# Substitutions in an antibody Fv against a mycobacterial DNA-binding protein

The starting design was an antibody Fv, modelled with its heavy chain (HC) loops over a helix and nearby loops of a DNA-binding protein from Mycobacteriaceae, and its light chain (LC) at the end of that helix.

Target sequence: MTHSPEYESLKHASNRTGISVWTLREKIASGELRAYRFSDKPGAAIRVRRVDVDALFKPVIPDTIYAGQRRK

Starting design: VH: EVQLVESGGGLVQPGGSLRLSCAASGFTVGDYIIHWVRQAPGKGLEWVASIAVFIDFISYADSVKGRFTISADTSKNTAYLQMNSLRAEDTAVYYCARVTYRYTPSSGWVPIFDYWGQGTLVTVSS VL: DIQMTQSPSSLSASVGDRVTITCRASQSISSKLAWYQQKPGKAPKLLIYSASSLQSGVPSRFSGSRSGTDFTLTISSLQPEDFATYYCQQSYSFPRITFGQGTKVEIK

Predicted complex (target, then binder):
Amino acid sequence: MTHSPEYESLKHASNRTGISVWTLREKIASGELRAYRFSDKPGAAIRVRRVDVDALFKPVIPDTIYAGQRRK
Amino acid sequence: EVQLVESGGGLVQPGGSLRLSCAASGFTVGDYIIHWVRQAPGKGLEWVASIAVFIDFISYADSVKGRFTISADTSKNTAYLQMNSLRAEDTAVYYCARVTYRYTPSSGWVPIFDYWGQGTLVTVSS
Amino acid sequence: DIQMTQSPSSLSASVGDRVTITCRASQSISSKLAWYQQKPGKAPKLLIYSASSLQSGVPSRFSGSRSGTDFTLTISSLQPEDFATYYCQQSYSFPRITFGQGTKVEIK
């Protein structure tokens, strides 16, 4: 049985979303994307949360514009 | 207890090379972003280059790209700036600085420089 | 590149004066602006981050504000230790950061 892991490597995130590994590194550097280690040992592998990567995507038209529209 | 100590500055002719060191103590250099920032005499501050070993990330200012190389040796807990093809406009005090983050409700996690070295002077002159 | 234009380039003031330094970004940078103090022969010291957040250990006489692309550092009552050069710095394009030209605050 296959699951989408809550934490993923930069390569996995890049393959899944189409965001380049370079861009993911820049977002980590800027603080826009949080990186995690499995342990506090030096050199431990870096992971990112899947939901945090997905949150990098912003709608072209903000949701607040749609909130004023009537829909059924 | 966190310290950054720059070294390797000096007088060099145009076209020459120099290697700066940023020795870290009190933290592991490979776990933080290290910036090199320079200041020409009597002038303001200019970002030069950045390294983050933990995410395999390096970036350069356009003014030094192709001439300078940033690196780190984690076994010596030291970052380096190899400066080649030096020009008079590269004359400056060179600082290394450590990046950390502060959380704000308005901007989320924002990067700041929490520790700086004392600086090392590079003079490029005939 | 994002240009940061500081004004004035220098000013003279007396102890107790209210001092205002401004910084204008060449484009929107949100609130991603920091203020640094630098004394001769020393590295810069962080005062304000994210436009208005005071760094730990910095006296409350320092404050920062934003209006659009205009940012202001205010020292409400200048003290003898505040004579220094002040720089704004954008982190919007981090790691590619840029600094203002600096404002030297001198004793009158």

Numbering is sequential along each chain, not by an antibody scheme. In CDR-H2, HC I55, D56 and F57 covered target W22, R25, E26, I28 and A29. HC I33, Y101, W109 and P111, along with LC F94, surrounded target A29 to G31, while HC D31 formed a salt bridge with target R37. All structures and binding effects here were computed, not measured.

## HC I33N

With HC I33N in place, the binder was predicted to outperform the starting design. This CDR-H1 isoleucine had rested against target A29, which the asparagine only grazed. A polar side chain may suit the spot, but the contacts did not explain the gain. This variant became the incumbent, the best design so far and the base for further substitutions.

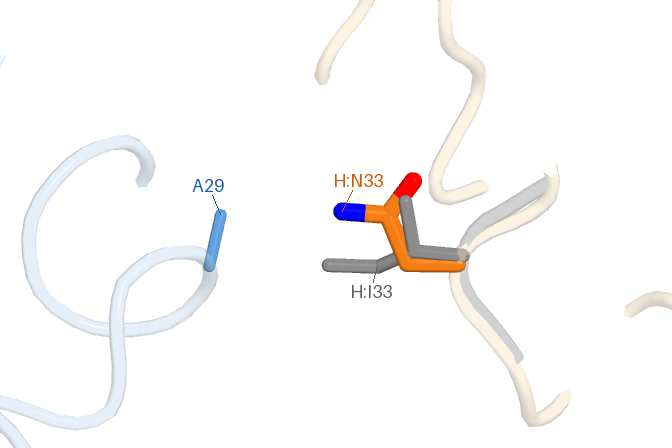
HC I33N beside target A29, with the old side chain gray, the new one orange and the target blue. The close-ups each come from a single predicted structure, whose polar contacts are dashed; the description keeps to bonds found in a majority of the models.

## HC I55V+F57I

With HC I55V+F57I, the binder was expected to bind far less tightly than the incumbent. HC I55 had lain against target R25, I28 and A29, and HC F57 against W22, R25, E26 and A29. The variant could not be placed reliably. Shrinking both side chains may have removed too much hydrophobic cover from the helix.

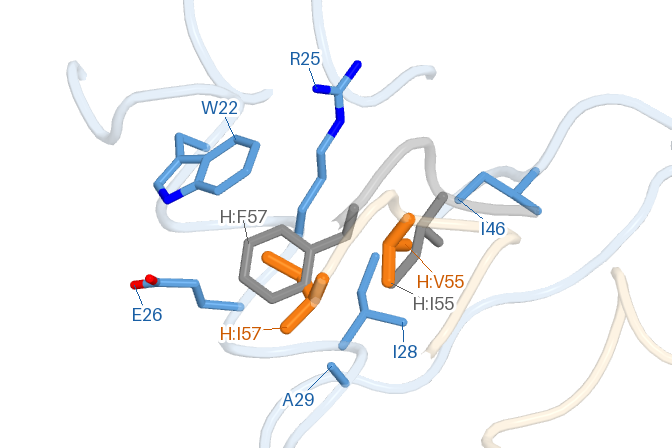
HC I55V+F57I with target W22, R25, E26, I28, A29 and I46.

## HC D31W+F57L

HC D31W+F57L, when placed in the incumbent, favorably shifted predicted binding. HC W31 traded the salt bridge for contact with target R37, P42, A44 and I46, plus a hydrogen bond to the D40 backbone. HC L57 kept target W22, R25 and E26 but lost A29, and HC D56 no longer nestled against target R25. The broad indole plausibly covered more nonpolar surface, though neither substitution was tested alone. Both were carried forward.

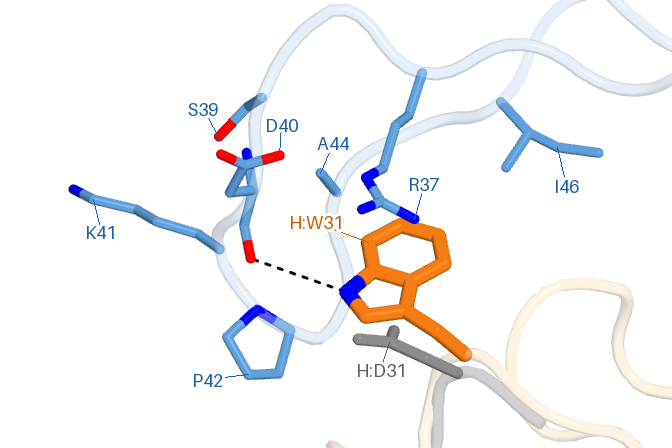
HC D31W among target R37, D40, P42, A44 and I46.

## HC N33R+P111I

The HC N33R+P111I variant probably bound much less strongly, going by the prediction. HC N33 had skimmed target A29 and HC P111 had sat against target S30, but no dependable complex emerged for their replacements. Arginine may have crowded the helix, or losing proline may have loosened CDR-H3.

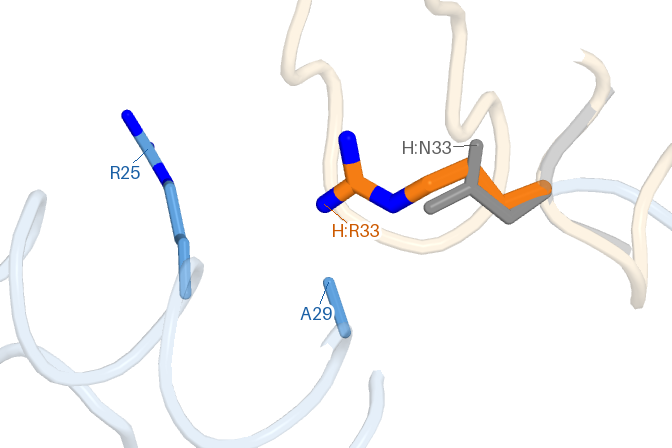
HC N33R near target R25 and A29, overlaid on the earlier design's pose.

## HC Y101F+V110M

With HC Y101F+V110M, computed binding came out far weaker than the incumbent's. HC Y101 had contacted target A29 and G31 and hydrogen-bonded to the A29 backbone, while HC V110 had only brushed target S30. The variant's placement was uncertain. Phenylalanine's lack of a hydroxyl was a plausible cause, but the methionine could also have contributed.

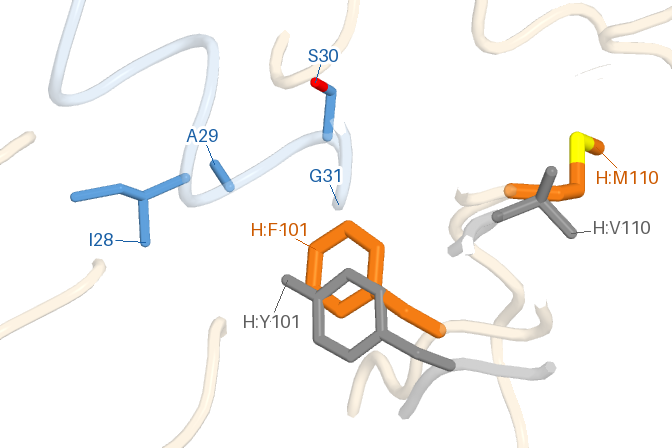
HC Y101F+V110M near target I28 to G31, overlaid on the earlier design's pose.

## HC I58P+Y101N

For HC I58P+Y101N, expected binding was much weaker than the incumbent's. HC I58 had scarcely reached target W22, but proline could have distorted CDR-H2. Asparagine at HC 101 was perhaps too short to reach the target A29 backbone. Without a trustworthy structure, both explanations remained guesses.

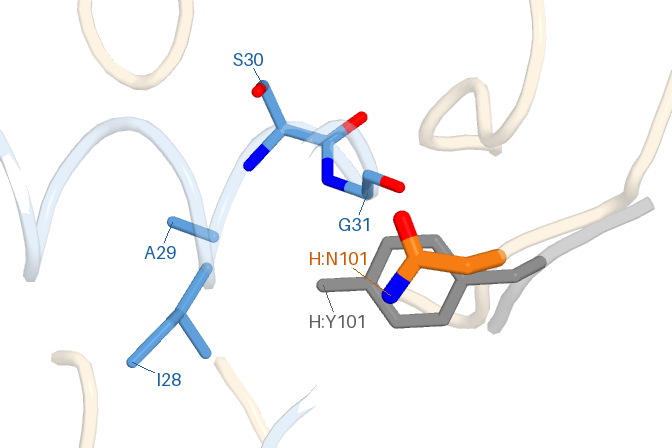
HC Y101N near target I28 to G31, overlaid on the earlier design's pose.

## HC L57N+Y101N

With HC L57N+Y101N in place, the binder was predicted to underperform the incumbent by a wide margin. Small amides replaced both the leucine against target W22, R25 and E26 and the ring against target A29 and G31. No clear binding mode emerged, possibly because both patches lost their fit.

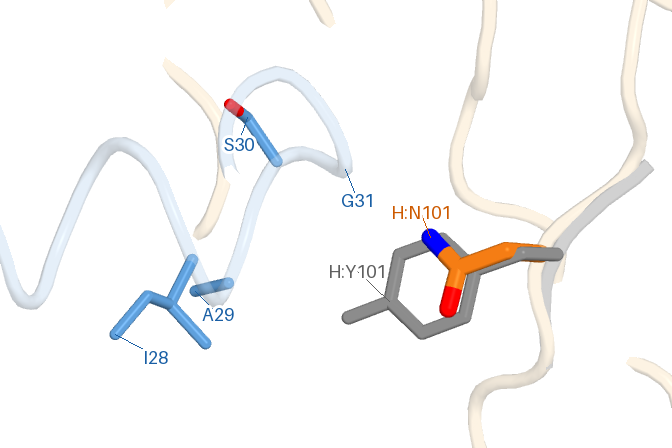
HC Y101N set on the earlier design's pose, beside target I28 to G31.

## HC I58A+Y101E

With HC I58A+Y101E, the binder was expected to bind far less tightly. Its position on the target was unresolved. Charged glutamate cannot donate a hydrogen bond to a backbone carbonyl such as target A29's, so it probably replaced tyrosine poorly. Trimming HC I58 risked little direct contact but might have affected the loop's support.

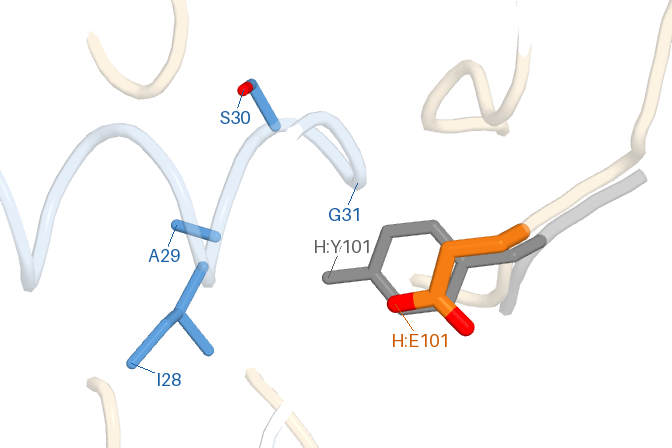
HC Y101E near target I28 to G31, overlaid on the earlier design's pose.

## HC F54Y + LC F94A

Placing HC F54Y + LC F94A in the incumbent gave a large favorable shift in predicted binding. HC Y54 stayed peripheral, brushing target A35 as well as I28 and I46. LC A94 kept target S30 but gave up A29, which LC P95 now met. HC Y101 gained a hydrogen bond to the target I28 backbone, and HC W109 settled against target R34. Removing the LC ring may have let neighboring residues seat better, although the two effects were not separated. This became the incumbent.

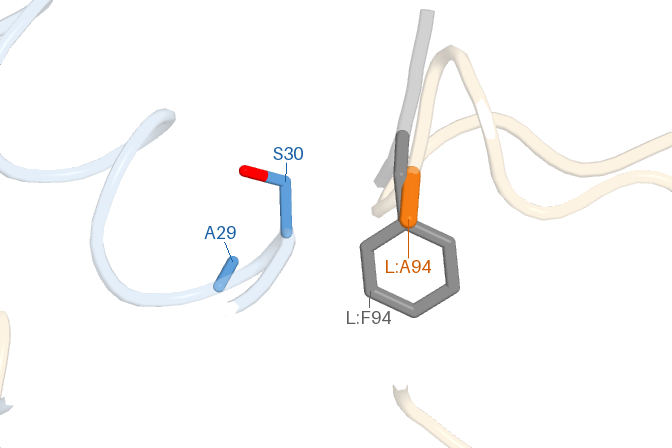
LC F94A beside target A29 and S30.

## HC W109Y

The HC W109Y variant probably bound about as strongly, as modelled. Tyrosine preserved the contacts with target G31 and R34 and added a hydrogen bond to R34. Either ring apparently covered this patch adequately, and the incumbent kept its tryptophan.

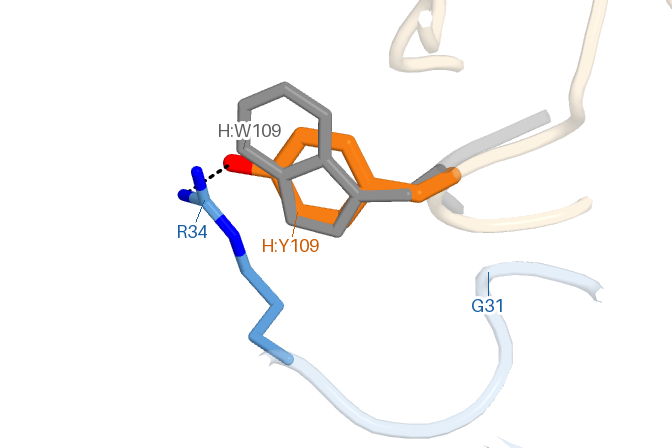
HC W109Y beside target G31 and R34.

## HC Y54S+L57I

With HC Y54S+L57I, computed binding came out much weaker than the incumbent's. No reliable arrangement was found. Serine removed a ring bordering target I28, A35 and I46, while β-branched isoleucine may have fitted target W22, R25 and E26 poorly, consistent with HC I55V+F57I.

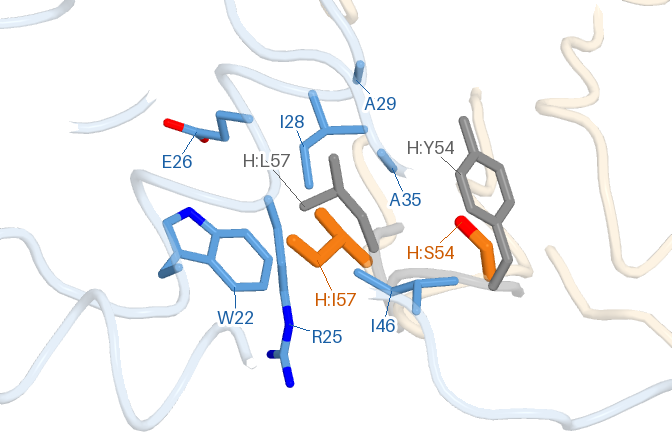
HC Y54S+L57I on the earlier design's pose, near target W22, R25, E26, I28, A35 and I46.

## HC L57Y

For HC L57Y, expected binding was far weaker than the incumbent's. Tyrosine retained contact with target W22, R25 and E26 and hydrogen-bonded to E26, while HC N33 gained a hydrogen bond to the target A29 backbone. These contacts did not explain the drop, but this single substitution showed that extra hydrogen bonds need not improve a prediction.

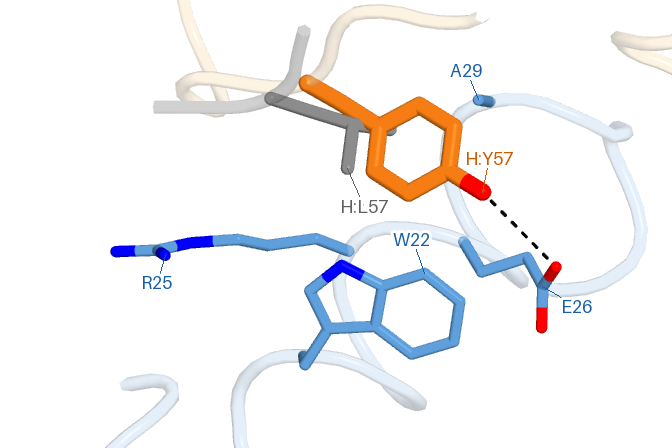
HC L57Y against target W22, R25, E26 and A29.

## HC Y101I+W109Y

With HC Y101I+W109Y in place, the binder was predicted to fall far short of the incumbent. HC I101 retained only target G31, losing A29 and the hydrogen bonds to the I28 and A29 backbone. HC N33 gained a hydrogen bond to that A29 backbone, and HC Y54 leaned on target I28. HC Y109 made the same contacts as when it was neutral alone, pointing to HC Y101I as the likely cause.

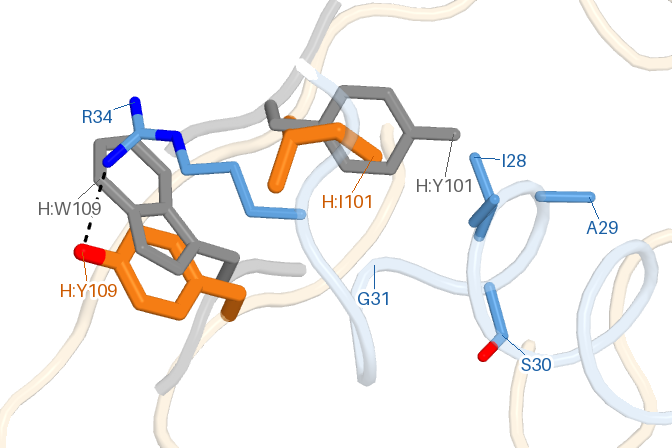
HC Y101I+W109Y with target I28 to G31 and R34.

## HC Y54F+L57E

With HC Y54F+L57E, the binder was expected to bind much less tightly. It had no convincing placement. Earlier designs had docked with HC F54, so suspicion fell more on the glutamate, which replaced a hydrophobic contact with a negative charge beside target E26. The reversion may also have cost something.

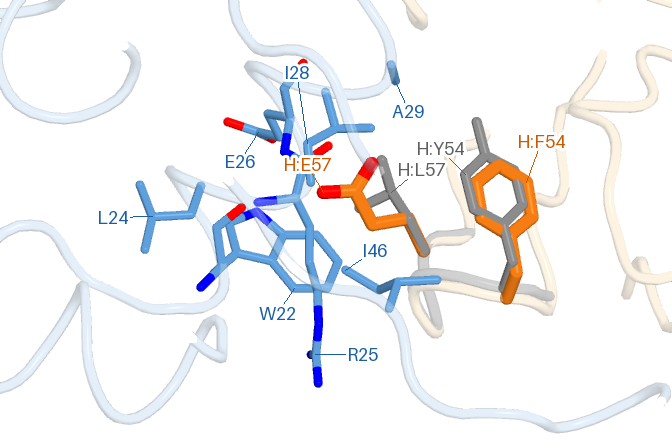
HC Y54F+L57E on the earlier design's pose, near target W22, R25, E26, I28 and I46.

## HC W31D+L57M

Placing HC W31D+L57M in the incumbent gave a large unfavorable shift in predicted binding. HC D31 restored the salt bridge to target R37 and hydrogen-bonded to the G43 backbone, but lost A44 and I46. HC M57 kept target R25 and E26 but lost W22. The polar gains apparently did not offset the lost nonpolar contact, and either substitution could have been responsible.

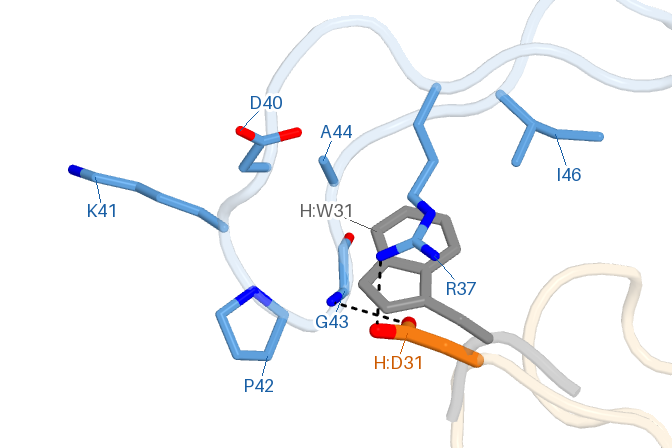
HC W31D among target R37, G43, A44 and I46.

## HC D56P+L57F

The HC D56P+L57F variant probably bound less strongly, according to the prediction. HC P56 touched target R25 without the salt bridge, and HC F57 exchanged target W22 for A29. The HC I55 backbone lost its hydrogen bond to target R25, and HC Y101 lost its bonds to target I28 and A29, although HC W31 regained its bond to the target D40 backbone. Such scattered changes suggested that the whole Fv had shifted.

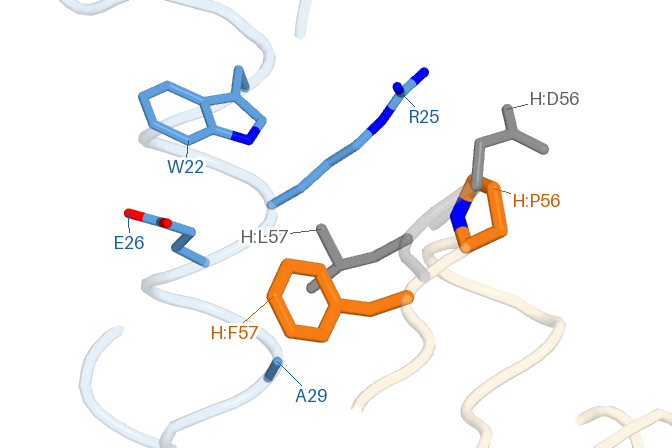
HC D56P+L57F against target W22, R25, E26 and A29.

## HC D31W+I33N+F54Y+F57L + LC F94A

The best design overall carried these five substitutions. Its interface was modelled with confidence, and it was predicted to bind far better than the starting design.

Final design: VH: EVQLVESGGGLVQPGGSLRLSCAASGFTVGWYNIHWVRQAPGKGLEWVASIAVYIDLISYADSVKGRFTISADTSKNTAYLQMNSLRAEDTAVYYCARVTYRYTPSSGWVPIFDYWGQGTLVTVSS VL: DIQMTQSPSSLSASVGDRVTITCRASQSISSKLAWYQQKPGKAPKLLIYSASSLQSGVPSRFSGSRSGTDFTLTISSLQPEDFATYYCQQSYSAPRITFGQGTKVEIK

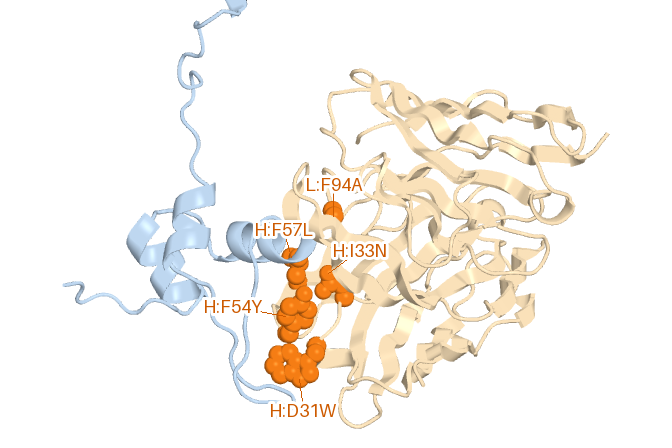
The final complex, with the target pale blue, the binder pale orange and side chains that differ from the start as orange spheres.

## What this target wants from a binder

The predictions favored tyrosine at HC 101, hydrogen-bonding to the target I28 and A29 backbone near the end of the helix. Along the helix, they favored HC I55 for hydrophobic cover, acidic HC D56 opposite target R25, and leucine at HC 57 against target W22, R25 and E26. On the target's loops, they favored aromatics: tryptophan at HC 31 over R37, A44 and I46, and tryptophan or tyrosine at HC 109 over G31 and R34. Around target A29 and S30, the preferred design used compact residues (HC N33 and P111, LC A94 and P95), with HC Y54 at the interface's edge.

The clearest things to avoid were tyrosine at HC 57 and replacing HC Y101. Every variant that replaced HC L57 or Y101 was predicted to bind worse, although nearly all carried a second substitution. An added hydrogen bond or salt bridge was not in itself a sign of better predicted binding.